Scientist: How does a binder grip a surface where exposed leucines sit among acidic side chains? It has to cover the greasy patches while leaving the charges with partners or water.

The target is adenosine deaminase RL5: MIELEKLDFAKSVEGVEAFSTTRGQVDGRNAYSGVNLCDYVGDDALRVLDARLTLAMQLGVDLDDLVMPRQTHSCRVAVIDERFRALDIDEQEAALEGVDALVTRLQGIVIGVNTADCVPIVLVDSQAGIVAVSHAGWRGTVGRIAKAVVEEMCRQGATVDRIQAAMGPSICQDCFEVGDEVVEAFKKAHFNLNDIVVRNPATGKAHIDLRAANRAVLVAAGVPAANIVESQHCSRCEHTSFFSARRLGINSGRTFTGIYRK

The starting minibinder has 79 residues: DVDESFDMLPYIVARAAGYVAARNGLELDTAGLFERLRRMTFDELRAFLDENEDDFSRYALRHARRNLDAIEEEDRRER

Backbone model:
Amino acid sequence: MIELEKLDFAKSVEGVEAFSTTRGQVDGRNAYSGVNLCDYVGDDALRVLDARLTLAMQLGVDLDDLVMPRQTHSCRVAVIDERFRALDIDEQEAALEGVDALVTRLQGIVIGVNTADCVPIVLVDSQAGIVAVSHAGWRGTVGRIAKAVVEEMCRQGATVDRIQAAMGPSICQDCFEVGDEVVEAFKKAHFNLNDIVVRNPATGKAHIDLRAANRAVLVAAGVPAANIVESQHCSRCEHTSFFSARRLGINSGRTFTGIYRK
Amino acid sequence: DVDESFDMLPYIVARAAGYVAARNGLELDTAGLFERLRRMTFDELRAFLDENEDDFSRYALRHARRNLDAIEEEDRRER
Repeated sequence: MIELEKLDFAKSVEGVEAFSTTRGQVDGRNAYSGVNLCDYVGDDALRVLDARLTLAMQLGVDLDDLVMPRQTHSCRVAVIDERFRALDIDEQEAALEGVDALVTRLQGIVIGVNTADCVPIVLVDSQAGIVAVSHAGWRGTVGRIAKAVVEEMCRQGATVDRIQAAMGPSICQDCFEVGDEVVEAFKKAHFNLNDIVVRNPATGKAHIDLRAANRAVLVAAGVPAANIVESQHCSRCEHTSFFSARRLGINSGRTFTGIYRK
Repeated sequence: DVDESFDMLPYIVARAAGYVAARNGLELDTAGLFERLRRMTFDELRAFLDENEDDFSRYALRHARRNLDAIEEEDRRER
């Protein structure tokens, strides 16, 4: 049994479920301890398979209908449609390589991303029957992957005024201390630094609010501000419940954030 | 020894087959299947997977085979 953090949209949405996994019971000192669905971060492959099977059973979906990409902090978006489902497993893996966001109109297909501090964003246009999920680390945020996923949803038939977005557990501004080169990247990409950067007077180091940065990208793309919900969970502060690469190291598990139409 | 009681691969293979069976409205003696699988040689388990491909999701089958190959290779190197 996997404990799930339900992700609620600003307005109630029927026939759509969105969630993030929790680590559940952490009983080891190992950075993968708990629930990890990510099969490319160094965890034992059988542990990952067992976790994916358990989630599939809990959601009542086929194991092959849990779809997640091999993320590389890109801005690439993939559409999960019937042509994708008809591909063999090697072709599906190739289609998901270097992808950091997914969009689907299909029912019964769980699309998701794996994170440890980066911002997972689930999106829906319930009238159009379109769901999406995006992985936004600071590189993807600067590259405006959140805009790219909104644009793909609209290409698939969504109307931007109807899109709702929810962010899952991710690193908070207080914990997201960065070097000046990251701040410079946001400046060069024309983010309003006054809205997203504070400096710790004791260390002189910048702290970036990735959630606020992604909200700004979504609003600029036309998503109504009232339709955007941010997570109340900091993955680093709550590293016993959600994986945090900042706290646990890069060789650690990942929190899976998923959405599907029933 | 503790290692002899650890049958992760046979256990997961039995669970995966049981789930596919359940989704098809069939009953499978998952515990009995696990006991059969844990007693198999590497060659026998591989043959079981090959002969029963339709009893598994593609992800499960792929990674069970990869894990079996990795275990077999590790065992060979230690000899």

Colleague: The complexes are computed models, so every structure and outcome is a prediction rather than a measurement. Binder helix 1 lies along the target from L46 to D62, while helix 4 reaches target L63, D64 and I89.

Scientist: What does the binder mutation N67L do in helix 4?

Colleague: It underperforms the start in silico. Both asparagine and leucine rest against target L46, so the contacts don't explain the loss.

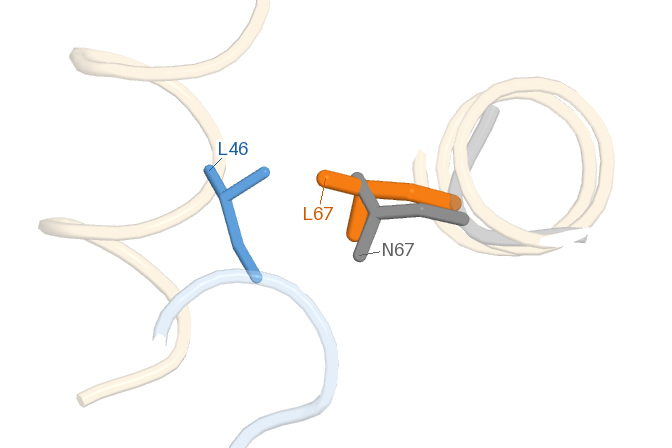
N67L beside target L46, with the old side chain gray, the new one orange and target residues blue. These views use one predicted model apiece and draw its polar contacts as dashes; the text goes by what most predictions agree on, which may be fewer bonds.

Scientist: And M8Y+Y59Q+N67L, spanning helices 1 and 4?

Colleague: That variant is predicted to bind much more weakly. Binder Y8 adds a hydrogen bond to target D50, and L67 reaches target A45. Q59 trades tyrosine's hydrogen bonds with target D39 and R52 for bonds to the target backbone at L63 and L66. No single mutation can take the blame.

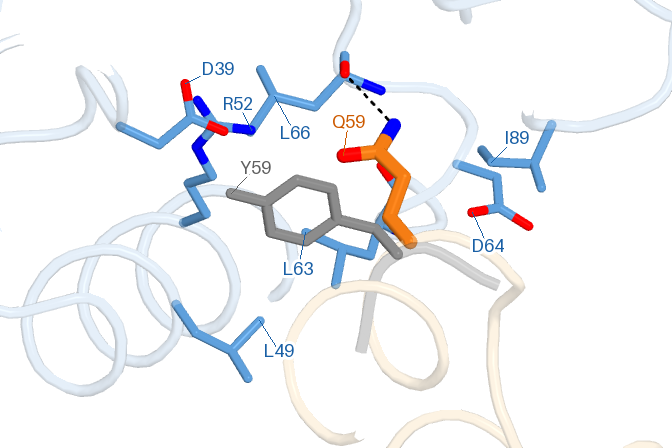
Y59Q among target D39, R52, L63, D64 and L66.

Scientist: What about Y59Q+R62H+N67L, all in helix 4?

Colleague: It comes out level in silico, so the start remains the running best. Q59 loses target D39 and R52, H62 replaces two salt bridges with a hydrogen bond to target E93, and L67 covers target A45, L46 and L49. Gains and losses may cancel.

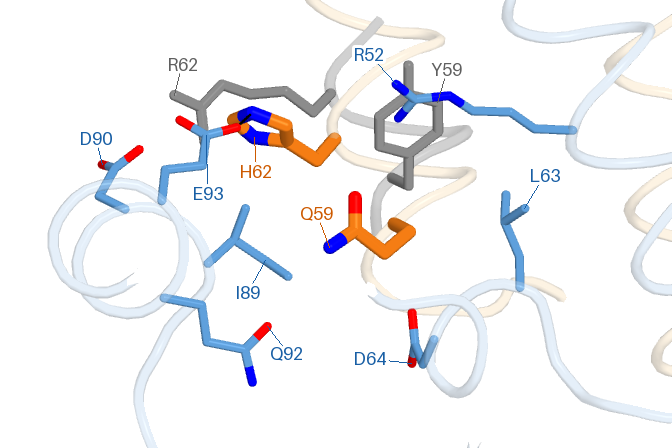
Y59Q and R62H near target R52, D64, I89, D90 and E93.

Scientist: And R62H alone?

Colleague: It is predicted to boost binding greatly, and becomes the running best. Arginine forms salt bridges with target D90 and E93, whereas histidine hydrogen-bonds to D90 and stays against target I89. Binder R58 and Y59 now touch I89 too. Perhaps the compact ring lets its neighbours close around that hydrophobic side chain, outweighing the lost charge pairs.

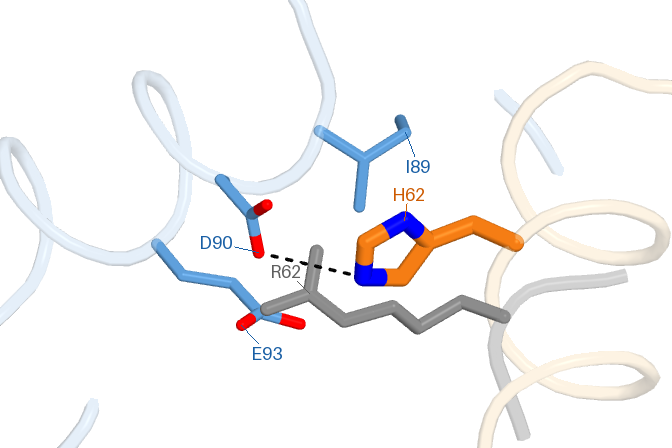
R62H with target I89, D90 and E93.

Scientist: With H62 kept, how does S5Y+L9M+S57H fare?

Colleague: It is expected to hurt badly. In helix 1, Y5 gains contact with target L46 while M9 nearly loses it. In the binder's loop, H57 presses against target D62, L63 and D64, which serine only grazes. Neighbouring R58 loses its hydrogen bonds to target D64, R85 and L87, possibly through crowding.

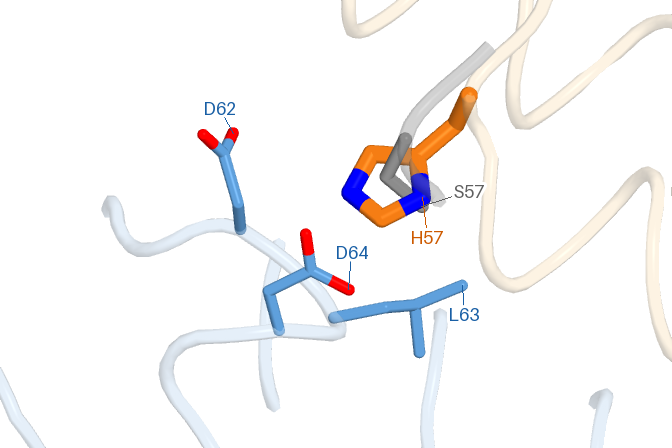
S57H beside target D62, L63 and D64.

Scientist: What does N67L do alongside H62?

Colleague: It is predicted to diminish binding. Leucine extends the contact from target L46 to A45 and L49, but binder Y59 leaves target I89. More hydrophobic coverage in one spot needn't improve the whole interface.

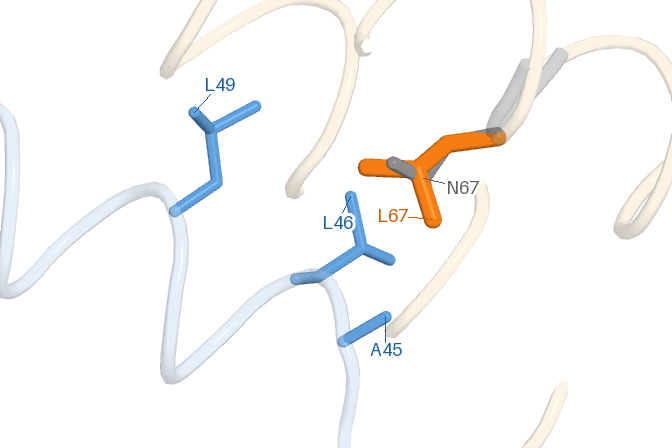
N67L with target A45, L46 and L49.

Scientist: How about I12P+S57T+R58N?

Colleague: It underperforms severely in silico, with no reliable placement of the binder. In the running best, I12 covers target L46, L49 and D50, S57 skims the target loop, and R58 pairs with target D64. Proline could disrupt helix 1, and asparagine lacks arginine's reach and charge, but their effects aren't separated.

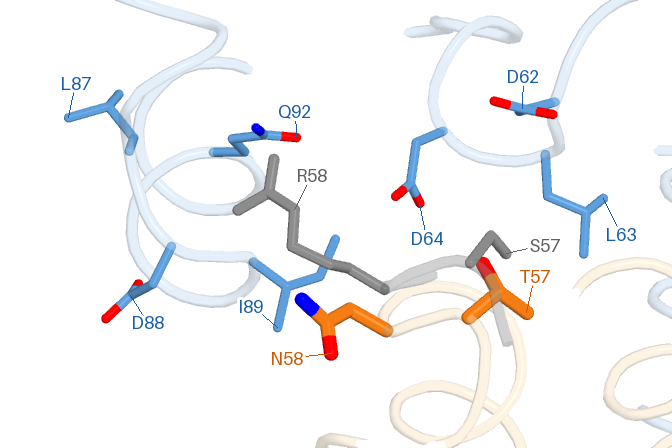
R58N and S57T near target D62, L63, D64, L87 and I89.

Scientist: What happens with V20Y in helix 1?

Colleague: Predicted binding hardly moves. Valine has no lasting target contact, and tyrosine merely brushes target D62. Binder R23 gains a salt bridge to that aspartate, while Y59 loses packing against target R52.

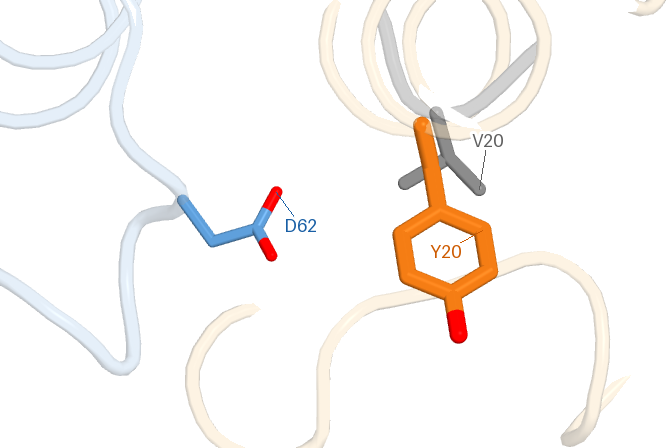
V20Y beside target D62.

Scientist: And the charge reversal D3R, early in that helix?

Colleague: It is expected to be neutral. Neither side chain engages the target, which probably makes the charge unimportant here.

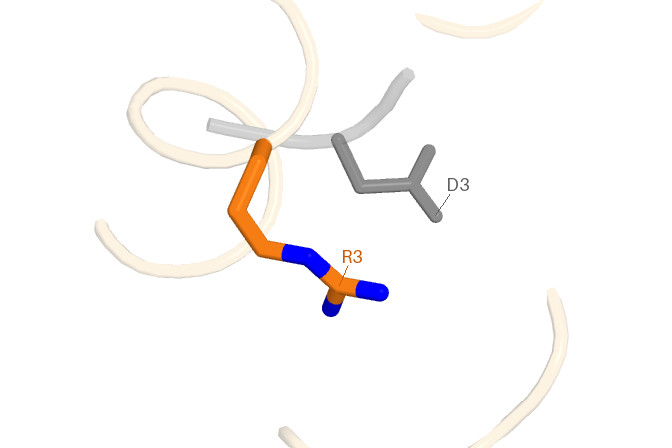
D3R, with no target residue close enough to show.

Scientist: What about N24R, toward the helix's other end?

Colleague: The prediction is essentially unchanged. Like asparagine, arginine finds no steady partner, even on this acidic target.

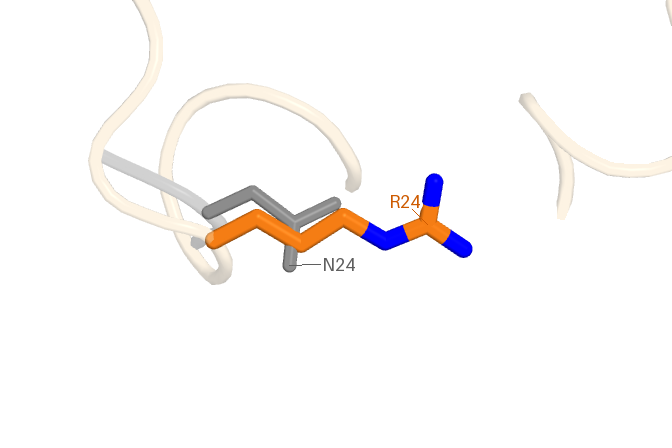
N24R, with no target residue nearby.

Scientist: How does L9M+Y59E+N67W compare with the running best?

Colleague: It is predicted to bind far more weakly. M9 and W67 keep their predecessors' contact with target L46. E59 gives up target L49 and R52 and puts a negative charge beside target D64, while binder H62 and H63 lose hydrogen bonds. Repulsion is a plausible cause, though three mutations arrive together.

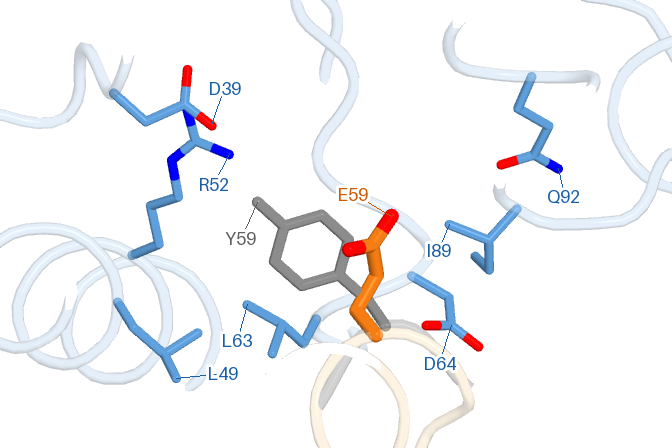
Y59E among target L49, R52, L63, D64 and I89.

Scientist: And A21L in helix 1?

Colleague: It makes no clear difference in silico. Neither residue holds a target contact, although binder A16 now meets target L53. The running best still carries only R62H.

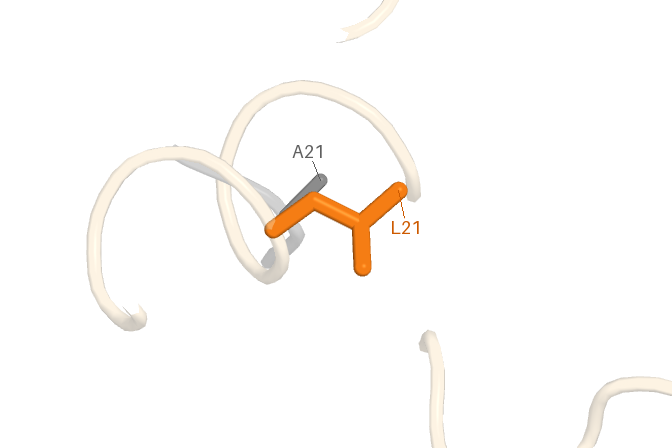
A21L, with no target residue within drawing range.

Scientist: What comes of P10A+Y59Q+N67L?

Colleague: This variant outperforms the running best in silico, and all three mutations carry forward. Q59 releases target L49 and R52 but lies against target L63, D64 and I89, while L67 covers target A45, L46 and L49. Binder position 10 has no steady contact either way. Yet without P10A, this combination only matches the start, which points to alanine helping in this setting, perhaps by steadying helix 1.

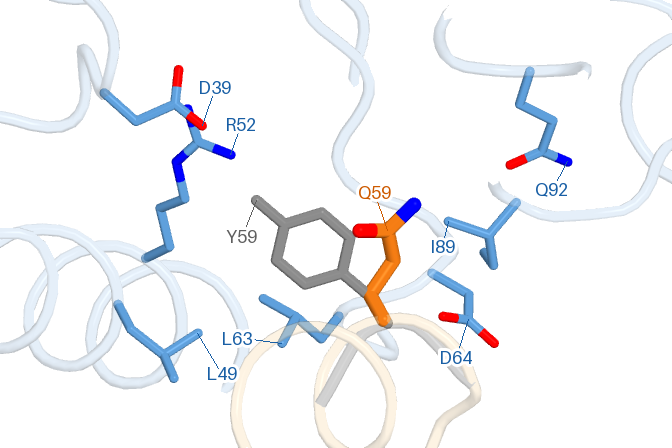
Y59Q with target L49, R52, L63, D64 and I89.

Scientist: What if Q59Y restores the tyrosine?

Colleague: The two are predicted to bind about equally, so Q59 stays. Tyrosine regains target L49 and R52. Both residues touch target L63 and I89 and bond through their backbone to target D64, and those shared contacts may be enough.

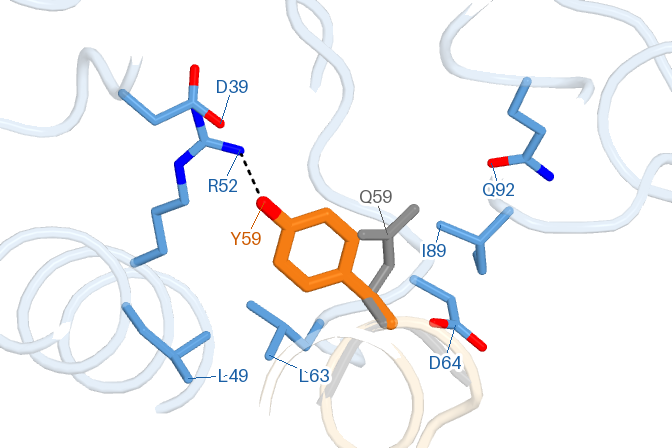
Q59Y with target L49, R52, L63, D64 and I89.

Scientist: And R66I in helix 4?

Colleague: It is expected to neither help nor hurt, and R66 stays. Isoleucine loses the salt bridges to target D90 and E93 without replacing them, suggesting that they contribute little overall.

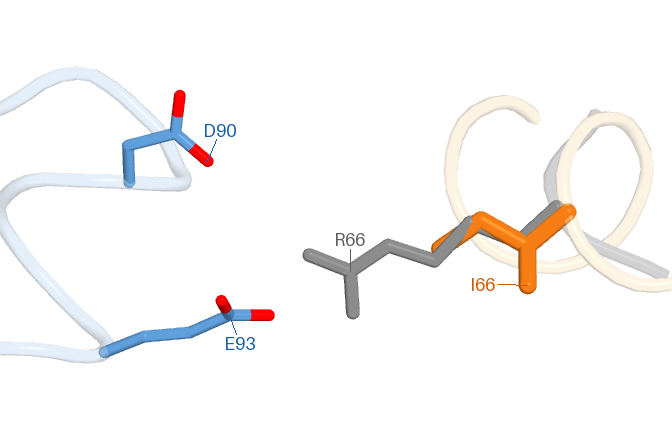
R66I near target D90 and E93.

Scientist: Which design is best overall?

Colleague: The one carrying P10A+Y59Q+R62H+N67L, which has a confidently modelled interface and is predicted to bind far more tightly than the start.

Its sequence is: DVDESFDMLAYIVARAAGYVAARNGLELDTAGLFERLRRMTFDELRAFLDENEDDFSRQALHHARRLLDAIEEEDRRER

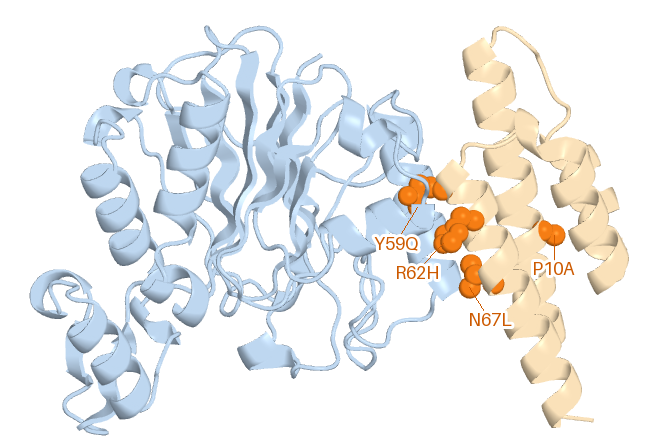
The final complex, with the target pale blue, the binder pale orange and side chains that differ from the start as orange spheres.

Scientist: So what does this target want from a binder?

Colleague: The predictions favor hydrophobic side chains at binder positions 8, 9 and 12 around target L46, on a helix without proline at 10. Further along, binder R15 pairs with target D50, while Y19 and R23 hydrogen-bond to the target backbone, though no variant tests those three.

In helix 4, they favor histidine over arginine at 62, against target I89, which is the clearest single gain. Binder R58 supplies a long hydrogen-bond donor to the target backbone at R85 and L87. Position 59 accepts glutamine or tyrosine in the final design. Leucine at 67 is accommodated alongside A10 but is expected to hurt as a lone mutation.

They argue against an acid beside target D64 and, from combined variants only, against proline at binder position 12, bulk at 57 or shortening R58. Little is expected from the substitutions at 3, 20, 21 and 24, and a salt bridge to target D90 or E93 is no guarantee of better predicted binding.